# Redesigning a nanobody against a Streptomyces YunG family protein

Target, a YunG family protein from Streptomyces: MIPWNLPDIDTGLRASWAADTCSPDDLARCSWQPSNPAWGHCDITALIVNDIFGGDLMVGEVHCGGEQQGFHWWNRLPSGVELDLTREQFQDGQTVTAARVVERPPGPLPRGWEEYLLLRERVIKNLGYLPGPAVRPSRDRRSTAGSDHHGPR

Starting nanobody, numbered sequentially along the chain: QVQLVESGGGLVQAGGSLRLSCAASGRTSSIYNMGWFRQAPGKEREFVAVVELRFGVTDYAHSVKGRFTISRDNAKNTVYLQMNSLKPEDTAVYYCAVSRSSDPRKNYDYWGQGTQVTVSS

Predicted complex (target, then binder):
């Protein structure tokens, strides 16, 4: 299996987000929609990015109209780059403040663990089948997107 | 289905400190947030502090930020409120509460009986 890169992770996560992987607390309030697939996925998406790349889990406070509405999770990669694949879920007027690092909790989460396991399995299936090789940089070779050599065949 | 037992209230001089405790029992596996609220005579109950139990994330009312610290002991299903630099306006009945909702300030389902904190000048 070739090493995954960030565009591959982004693509795999987007293909994997669905109602069955959405936060149960969010589903209790509203329906997941394909038009906002990241909605209800920030915490477990951050865990999966952390599984793949390591680094830090980040948390912030979601504010709208001066009122705190909840928390938002994302990542800071080992390089120091912040990565927020679920940021698009937020509407105008929502902001995230008070960003800080949090420890990854041990073992099963008391809520959302089955959703995490399902999302993780689905992402791994999507990513584990990326073509290394059709031997293109079009990725189609080993570490494909960045391969320095190869002409056509 | 969740029972909450608060302790640690009392009388303290301004500038002093108190530590409140709240132990949860019963069906605690569904708890998302544990928090503290307070109610002074003639006022509405107001949010003080919360800890989100999956990741340990905390939030505070502006009026207590920097002076109060919420912490947890997951093994005991207990949260603490360390109150430092107490002021007479902190005088209130303090309530522990738990929520099964991700909203850190609203929709609290279960409440303790309250513990009195009195700060004398």
């Amino acid at each position: 299996m070739i090493p995954w890169n960030l565009p591959d992770i982004d693509t795999g996560l987007r293909a994997s987000w669905a109602a069955d992987t959405c936060s149960p607390d969010d589903l209790a309030r509203c329906s997941w929609q394909p038009s906002n697939p990241a909605w209800g996925h920030c915490d477990i998406t951050a865990l999966i990015v952390n599984d793949i790349f390591g680094g830090d889990l980040m948390v912030g406070e979601v504010h709208c109209g001066g009122e705190q509405q909840g928390f938002h999770w994302w990542n800071r990669l080992p390089s120091g780059v912040e990565l927020d694949l679920t940021r698009e879920q937020f509407q105008d007027g929502q902001t995230v403040t008070a960003a800080r690092v949090v420890e990854r909790p041990p073992g099963p989460l008391p809520r959302g663990w089955e959703e995490y396991l399902l999302l993780r399995e689905r992402v791994i299936k999507n990513l584990g089948y990326l073509p290394g090789p059709a031997v293109r940089p079009s990725r189609d070779r080993r570490s494909t997107a960045g391969s320095d050599h190869h002409g056509p065949r | 289905q969740v029972q909450l037992v608060e302790s640690g209230g009392g009388l303290v001089q301004a500038g002093g400190s108190l530590r409140l405790s709240c132990a949860a029992s019963g069906r605690t596996s569904s708890i998302y947030n544990m928090g503290w609220f307070r109610q002074a005579p003639g006022k509405e109950r107001e949010f003080v502090a919360v800890v989100e139990l999956r990741f340990g994330v905390t939030d505070y009312a502006h009026s207590v930020k920097g002076r109060f610290t919420i912490s947890r002991d997951n093994a005991k299903n207990t949260v603490y409120l360390q109150m430092n630099s107490l002021k007479p306006e902190d005088t209130a009945v303090y309530y522990c509460a738990v929520s099964r909702s991700s909203d850190p300030r609203k929709n609290y389902d279960y409440w303790g009986q309250g513990t009195q904190v009195t700060v004398s000048s």

Every structure and outcome here is a computed prediction, and none rests on a binding measurement.

## Round 1: aspartate 59 to glutamine

The nanobody's Asp59, in CDR2, rests against target Phe71, close to the like charge of target Glu61. Changing it to glutamine is predicted to be beneficial, and the variant becomes the working design.

In a shifted pose, Gln59 keeps the Phe71 contact and hydrogen bonds to target Glu61 and Gln68. A neutral amide probably helps by replacing repulsion with a hydrogen bond donor.

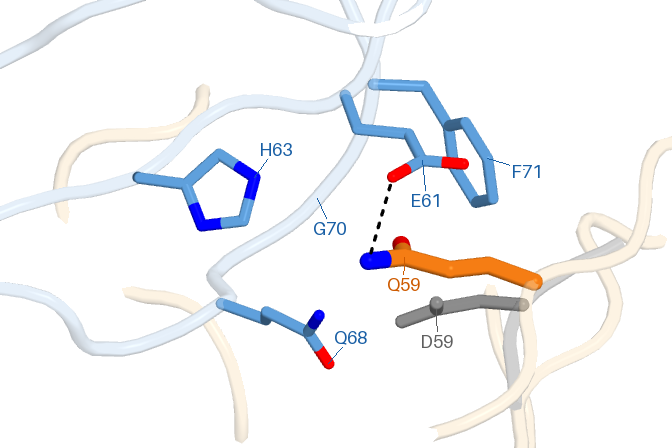
Aspartate 59 to glutamine near target Glu61, Gln68 and Phe71, with the old side chain gray, the new one orange and target residues blue. Only one of the repeated predictions is pictured each time, with dashes for its possible hydrogen bonds; a bond that most other predictions lack is treated as absent in the text.

## Round 2: serine 102 to aspartate, asparagine 107 to leucine

In the nanobody's CDR3, Ser102 hydrogen bonds to target Asp43, while Asn107 has no lasting contact. Predicted binding is much weaker, and both mutations are dropped.

The variant cannot be placed reliably on the target. A carboxylate beside Asp43 could be repelled, but Leu107 may share the blame.

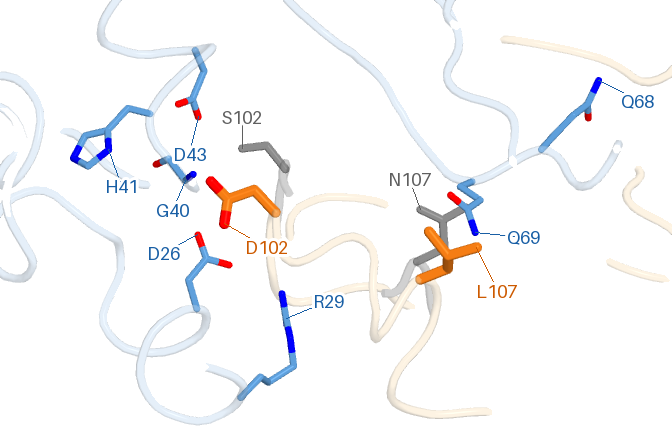
Serine 102 to aspartate and asparagine 107 to leucine, laid onto the earlier pose near target Asp26, Asp43 and Gln69.

## Round 3: aspartate 103 to glutamate

Asp103 in CDR3 touches and hydrogen bonds to target Trp39. Lengthening it by one carbon gives stronger predicted binding, so Glu103 joins the working design.

The pose moves, and Glu103 lies against target Gln69 instead. With the charge unchanged, the extra reach may let the loop settle along this target strand.

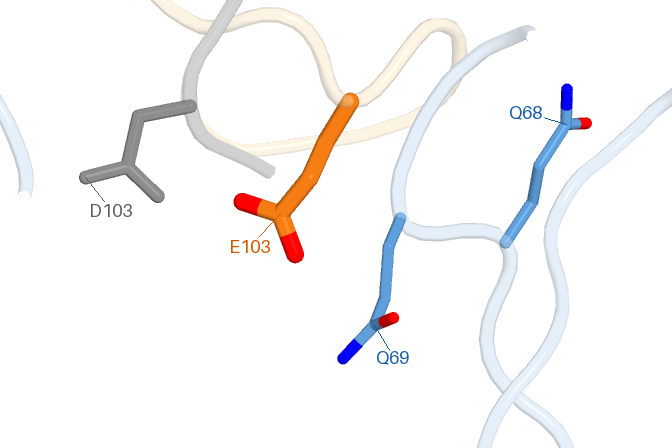
Aspartate 103 to glutamate by target Gln68 and Gln69, with the old binder laid onto the new pose.

## Round 4: proline 104 to valine

Pro104, next along CDR3, nestles against target Gln68 and Phe71. Valine is predicted to be strongly deleterious, and proline stays.

Val104 meets target Gly70 and Phe71 in a shifted pose, and binder Ser102 loses the hydrogen bond it now makes to the backbone of target Gln69. Proline's ring restricts the backbone and probably holds the loop in a shape that fits.

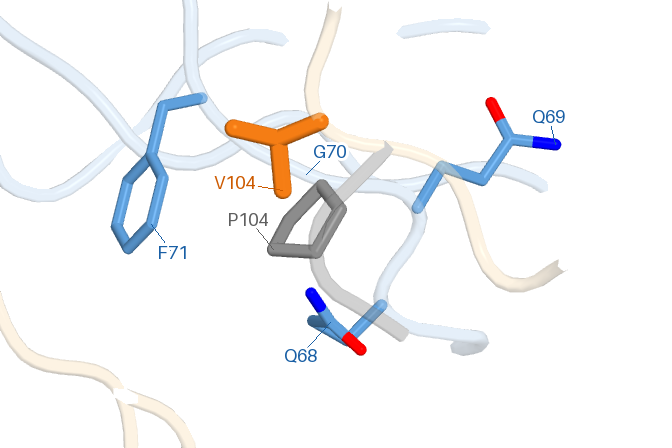
Proline 104 to valine by target Gln68, Gly70 and Phe71, with the old binder laid onto the new pose.

## Round 5: arginine 54 to asparagine, phenylalanine 55 to tyrosine

In CDR2, Arg54 forms a salt bridge with target Asp43 but sits near the positive target Arg111. Phe55 occupies a largely hydrophobic pocket that includes target Leu47, Trp73, Pro105 and Leu109, and also touches Asp43. The pair is predicted to be beneficial and is carried forward.

Tyr55 now hydrogen bonds to Asp43, Asn54 bonds to the Arg111 backbone, and binder Glu52 gains a salt bridge with Arg111. Plausibly, Asp43 keeps a partner while a repulsion disappears, though this round cannot divide the credit.

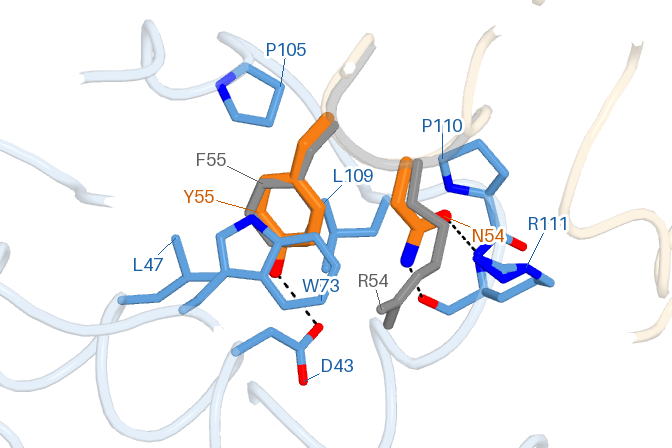
Arginine 54 to asparagine and phenylalanine 55 to tyrosine among target Asp43, Trp73, Leu109 and Arg111.

## Round 6: tyrosine 55 to methionine

The binder's Tyr55 fills that pocket and bonds to target Asp43. With methionine, predicted binding is far weaker, so tyrosine remains.

Met55 still reaches target Trp73 and Pro105, but loses Asp43 and Leu109 as the pose shifts. Hydrophobicity alone seems insufficient here.

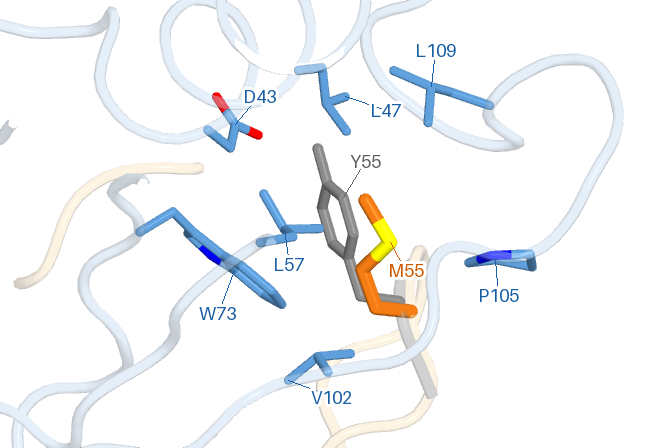
Tyrosine 55 to methionine among target Asp43, Leu47, Trp73 and Pro105.

## Round 7: serine 102 to tyrosine, proline 104 to alanine

The binder's Ser102 bonds to the target Gln69 backbone, and Pro104 contacts target Gln68 and Phe71. This combination is predicted to be highly deleterious and is discarded.

Tyr102 only grazes the target, Ala104 keeps just Phe71, and the displaced binder loses the bond from its Tyr55 to target Asp43. Added bulk, a looser loop or both could be responsible.

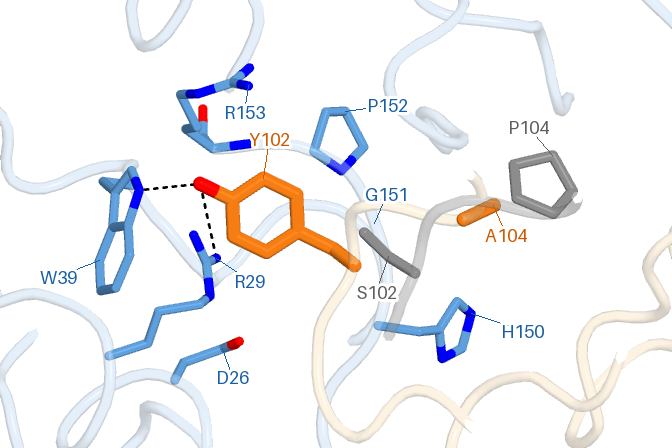
Serine 102 to tyrosine and proline 104 to alanine, with target Asp26, Arg29 and Trp39.

## Round 8: tyrosine 55 to phenylalanine, glutamate 103 to arginine

These mutations remove the binder hydroxyl that bonds to target Asp43 and reverse the charge lying against target Gln69. Predicted binding is weaker, and the working design stands.

Phe55 stays in the pocket without the Asp43 bond, while Arg103 moves toward target Asp26 and Trp39 in an altered pose. The result fits a useful role for the hydroxyl but does not isolate it.

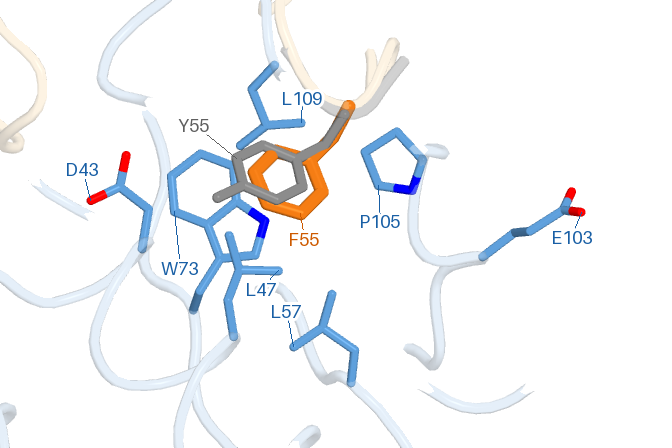
Tyrosine 55 to phenylalanine among target Asp43, Leu47, Trp73 and Pro105.

## Round 9: serine 30 to arginine, tyrosine 32 to isoleucine

In CDR1, Ser30 just brushes target Arg111, and Tyr32 leans on target Asp25 and Arg111. Together the mutations are predicted to be beneficial, and both enter the working design.

Ile32 keeps the same partners, and Arg30 only skims target Pro24 and Arg111. These nearly unchanged contacts do not explain the gain.

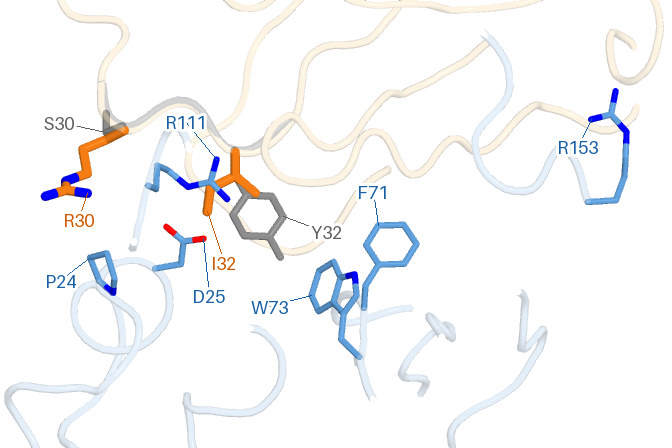
Serine 30 to arginine and tyrosine 32 to isoleucine near target Pro24, Asp25 and Arg111.

## Round 10: glutamine 59 to histidine

The binder's Gln59 hydrogen bonds to target Glu61 and Gln68 and touches Phe71. Histidine makes predicted binding much weaker and is not kept.

His59 retains the Gln68 bond but loses the one to Glu61, and binder Pro104 slips off Phe71. A rigid ring apparently cannot match the geometry of the flexible amide.

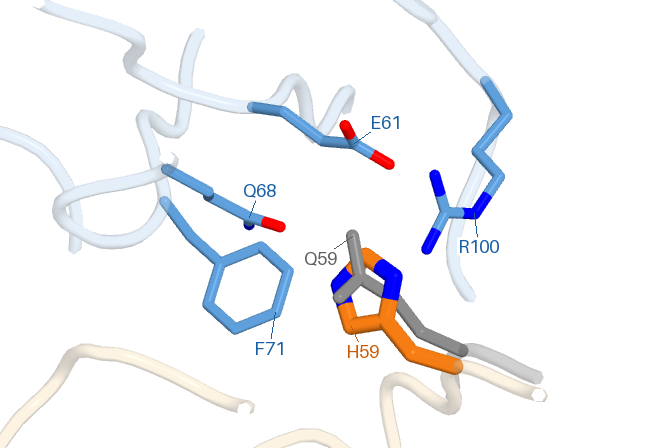
Glutamine 59 to histidine beside target Glu61, Gln68 and Phe71.

## Round 11: leucine 53 to isoleucine

Leu53 in CDR2 makes only glancing contact with target Pro110 and Arg111. The swap is predicted to be neutral, and leucine stays.

Ile53 sits against Pro110, but side chain shape seems to matter little at this peripheral position.

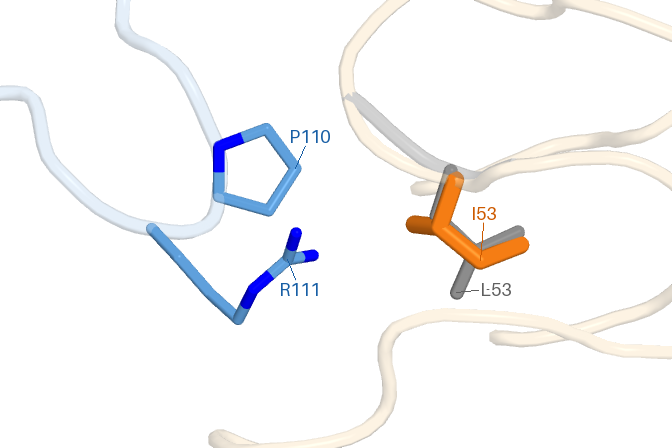
Leucine 53 to isoleucine near target Pro110 and Arg111.

## Round 12: glycine 56 to arginine

Gly56 in CDR2 has no persistent target contact. Arginine is predicted to be deleterious, so glycine is retained.

Arg56 finds no steady partner either, while binder Ile31, Ile32 and Glu52 lose their hold on target Arg111. The effect looks indirect: the loop may need a backbone shape that glycine adopts more easily.

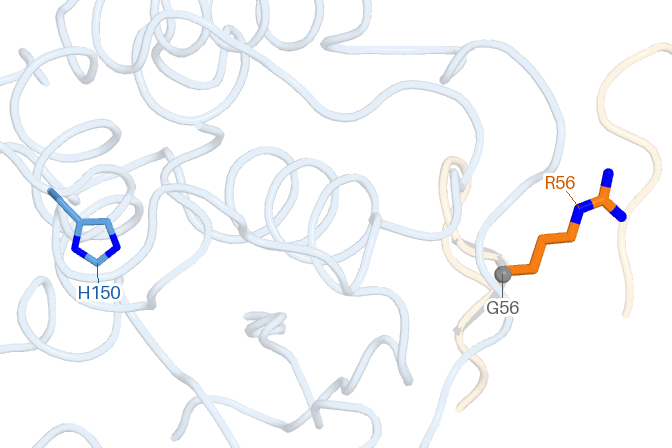
Glycine 56 to arginine, with target His150.

## Round 13: asparagine 54 to isoleucine, glutamate 103 to serine

The binder's Asn54 hydrogen bonds to target Arg111, and Glu103 lies along target Gln69, bonding backbone to backbone. Weaker binding is predicted, and neither mutation is adopted.

The pose shifts, and Ile54 touches target Leu109, Pro110 and Arg111 without hydrogen bonding. Ser103 keeps the backbone link and adds a bond to the target Gln68 backbone. Lost polarity at 54 is a plausible cause, though either mutation could contribute.

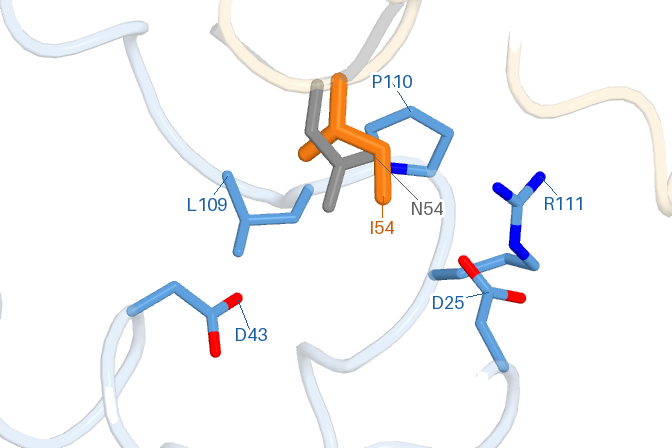
Asparagine 54 to isoleucine near target Leu109, Pro110 and Arg111.

## Round 14: tyrosine 55 to isoleucine

The binder's Tyr55 spans target Asp43, Trp73, Pro105 and Leu109. Isoleucine is predicted to be severely deleterious and is set aside.

Ile55 reaches only Trp73. A short, branched side chain probably underfills the pocket, and it cannot bond to Asp43.

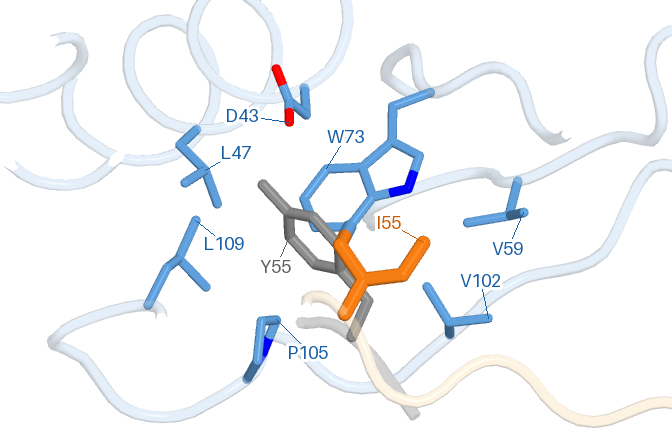
Tyrosine 55 to isoleucine among target Asp43, Trp73, Pro105 and Leu109.

## Round 15: glutamate 52 to aspartate, proline 104 to leucine

The binder's Glu52 lies across target Phe71 and Trp73 and pairs with Arg111, while Pro104 meets target Gln68 and Phe71. Predicted binding falls sharply, leaving the working design unchanged.

The shorter Asp52 keeps only Phe71. Leu104 touches target Phe71 and Phe90 in a new pose, with CDR3 losing contacts to target Gln69. This echoes round 4, although the lost salt bridge may also matter.

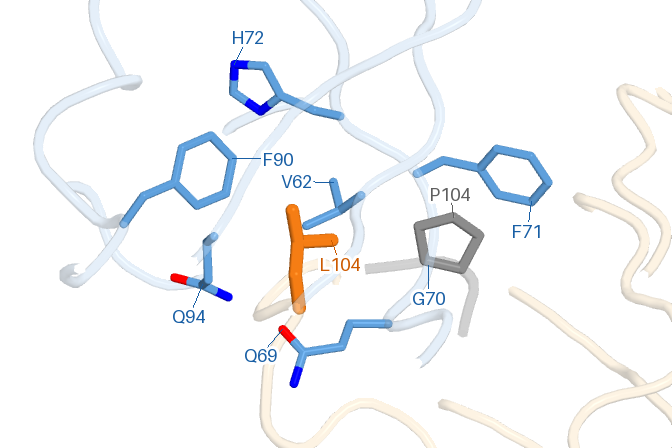
Proline 104 to leucine near target Gln69, Phe71 and Phe90, with the old binder laid onto the new pose.

## Round 16: isoleucine 31 to tyrosine

Ile31 in CDR1 hydrogen bonds to target Arg111 through its own backbone. Tyrosine leaves predicted binding about the same, and isoleucine stays.

Tyr31 makes the same bond, as expected for a contact that needs no particular side chain.

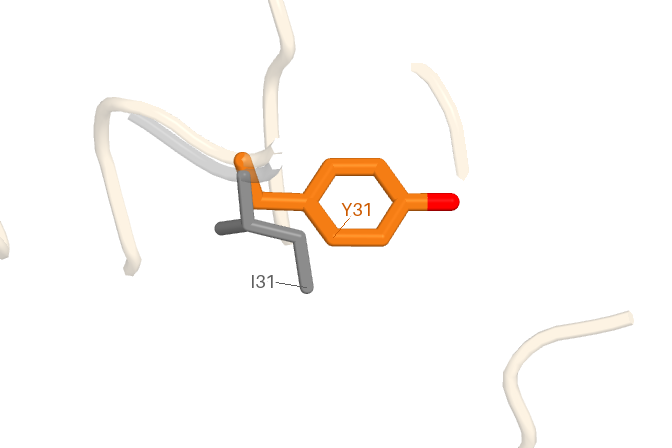
Isoleucine 31 to tyrosine, with no target residue close enough to draw.

## Round 17: asparagine 54 to leucine, proline 104 to arginine

The binder's Asn54 bonds to target Arg111, and Pro104 rests against target Gln68 and Phe71. Replacing both is predicted to be very deleterious, and the variant is dropped.

No dependable pose emerges, so contacts offer no explanation. Losing both the amide and the loop's proline may compound the damage.

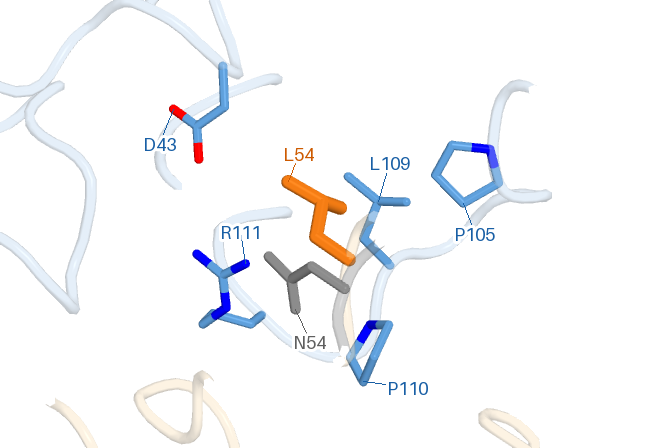
Asparagine 54 to leucine near target Asp43, Leu109 and Arg111.

## Round 18: leucine 53 to threonine, asparagine 54 to arginine

The binder's Leu53 skirts target Pro110 and Arg111, while Asn54 touches target Leu109 and bonds to Arg111. The predicted effect is neutral, so the working design is retained.

Thr53 bonds to Arg111, and Arg54 forms salt bridges with target Asp25 and Asp43. However, Arg54 again crowds the like charge of Arg111, and binder Glu52 loses its salt bridge. Gains and losses appear to cancel.

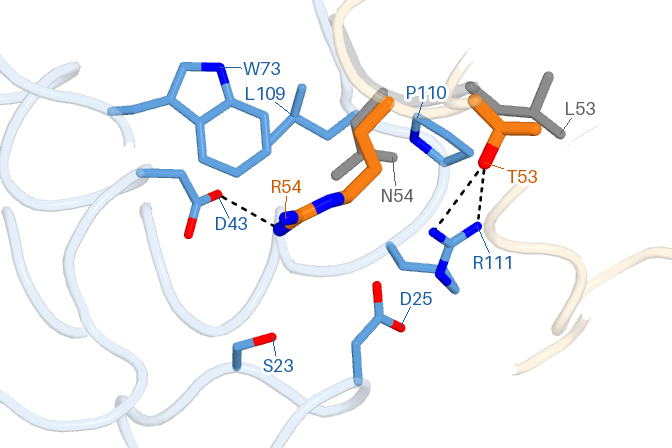
Leucine 53 to threonine and asparagine 54 to arginine among target Asp25, Asp43 and Arg111.

## The resulting design

The best design overall comes from round 9 and carries Arg30, Ile32, Asn54, Tyr55, Gln59 and Glu103. Its modelled interface is confident, and its predicted binding is far stronger than the starting nanobody's.

Final sequence: QVQLVESGGGLVQAGGSLRLSCAASGRTSRIINMGWFRQAPGKEREFVAVVELNYGVTQYAHSVKGRFTISRDNAKNTVYLQMNSLKPEDTAVYYCAVSRSSEPRKNYDYWGQGTQVTVSS

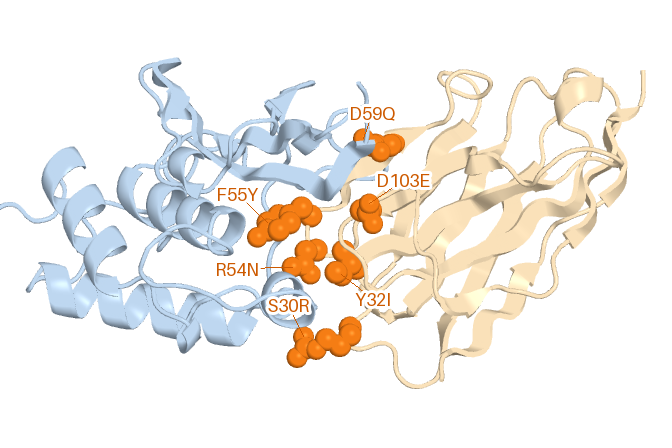
The final complex, with the target pale blue, the binder pale orange and side chains that differ from the start as orange spheres.

## What this target wants from a binder

The predictions favor tyrosine at binder position 55, filling the pocket by target Trp73, Pro105 and Leu109 while bonding to Asp43. They favor a neutral, flexible amide at 59, facing target Glu61 and Gln68. In CDR3 they favor glutamate at 103 and proline at 104, along target Gln68 to Phe71. Serine at 102 is worth keeping, though it was only replaced alongside other mutations.

Around target Arg111, the favored arrangement has glutamate at binder position 52 and a polar residue at 54. Arg30 and Ile32 help as a pair for unclear reasons, while 31 and 53 tolerate the changes tried.

The predictions argue against methionine or isoleucine at 55, aspartate or histidine at 59, arginine in place of Gly56, and replacing Pro104. Aliphatic residues at 54 also look unfavorable, though they were tested only in pairs.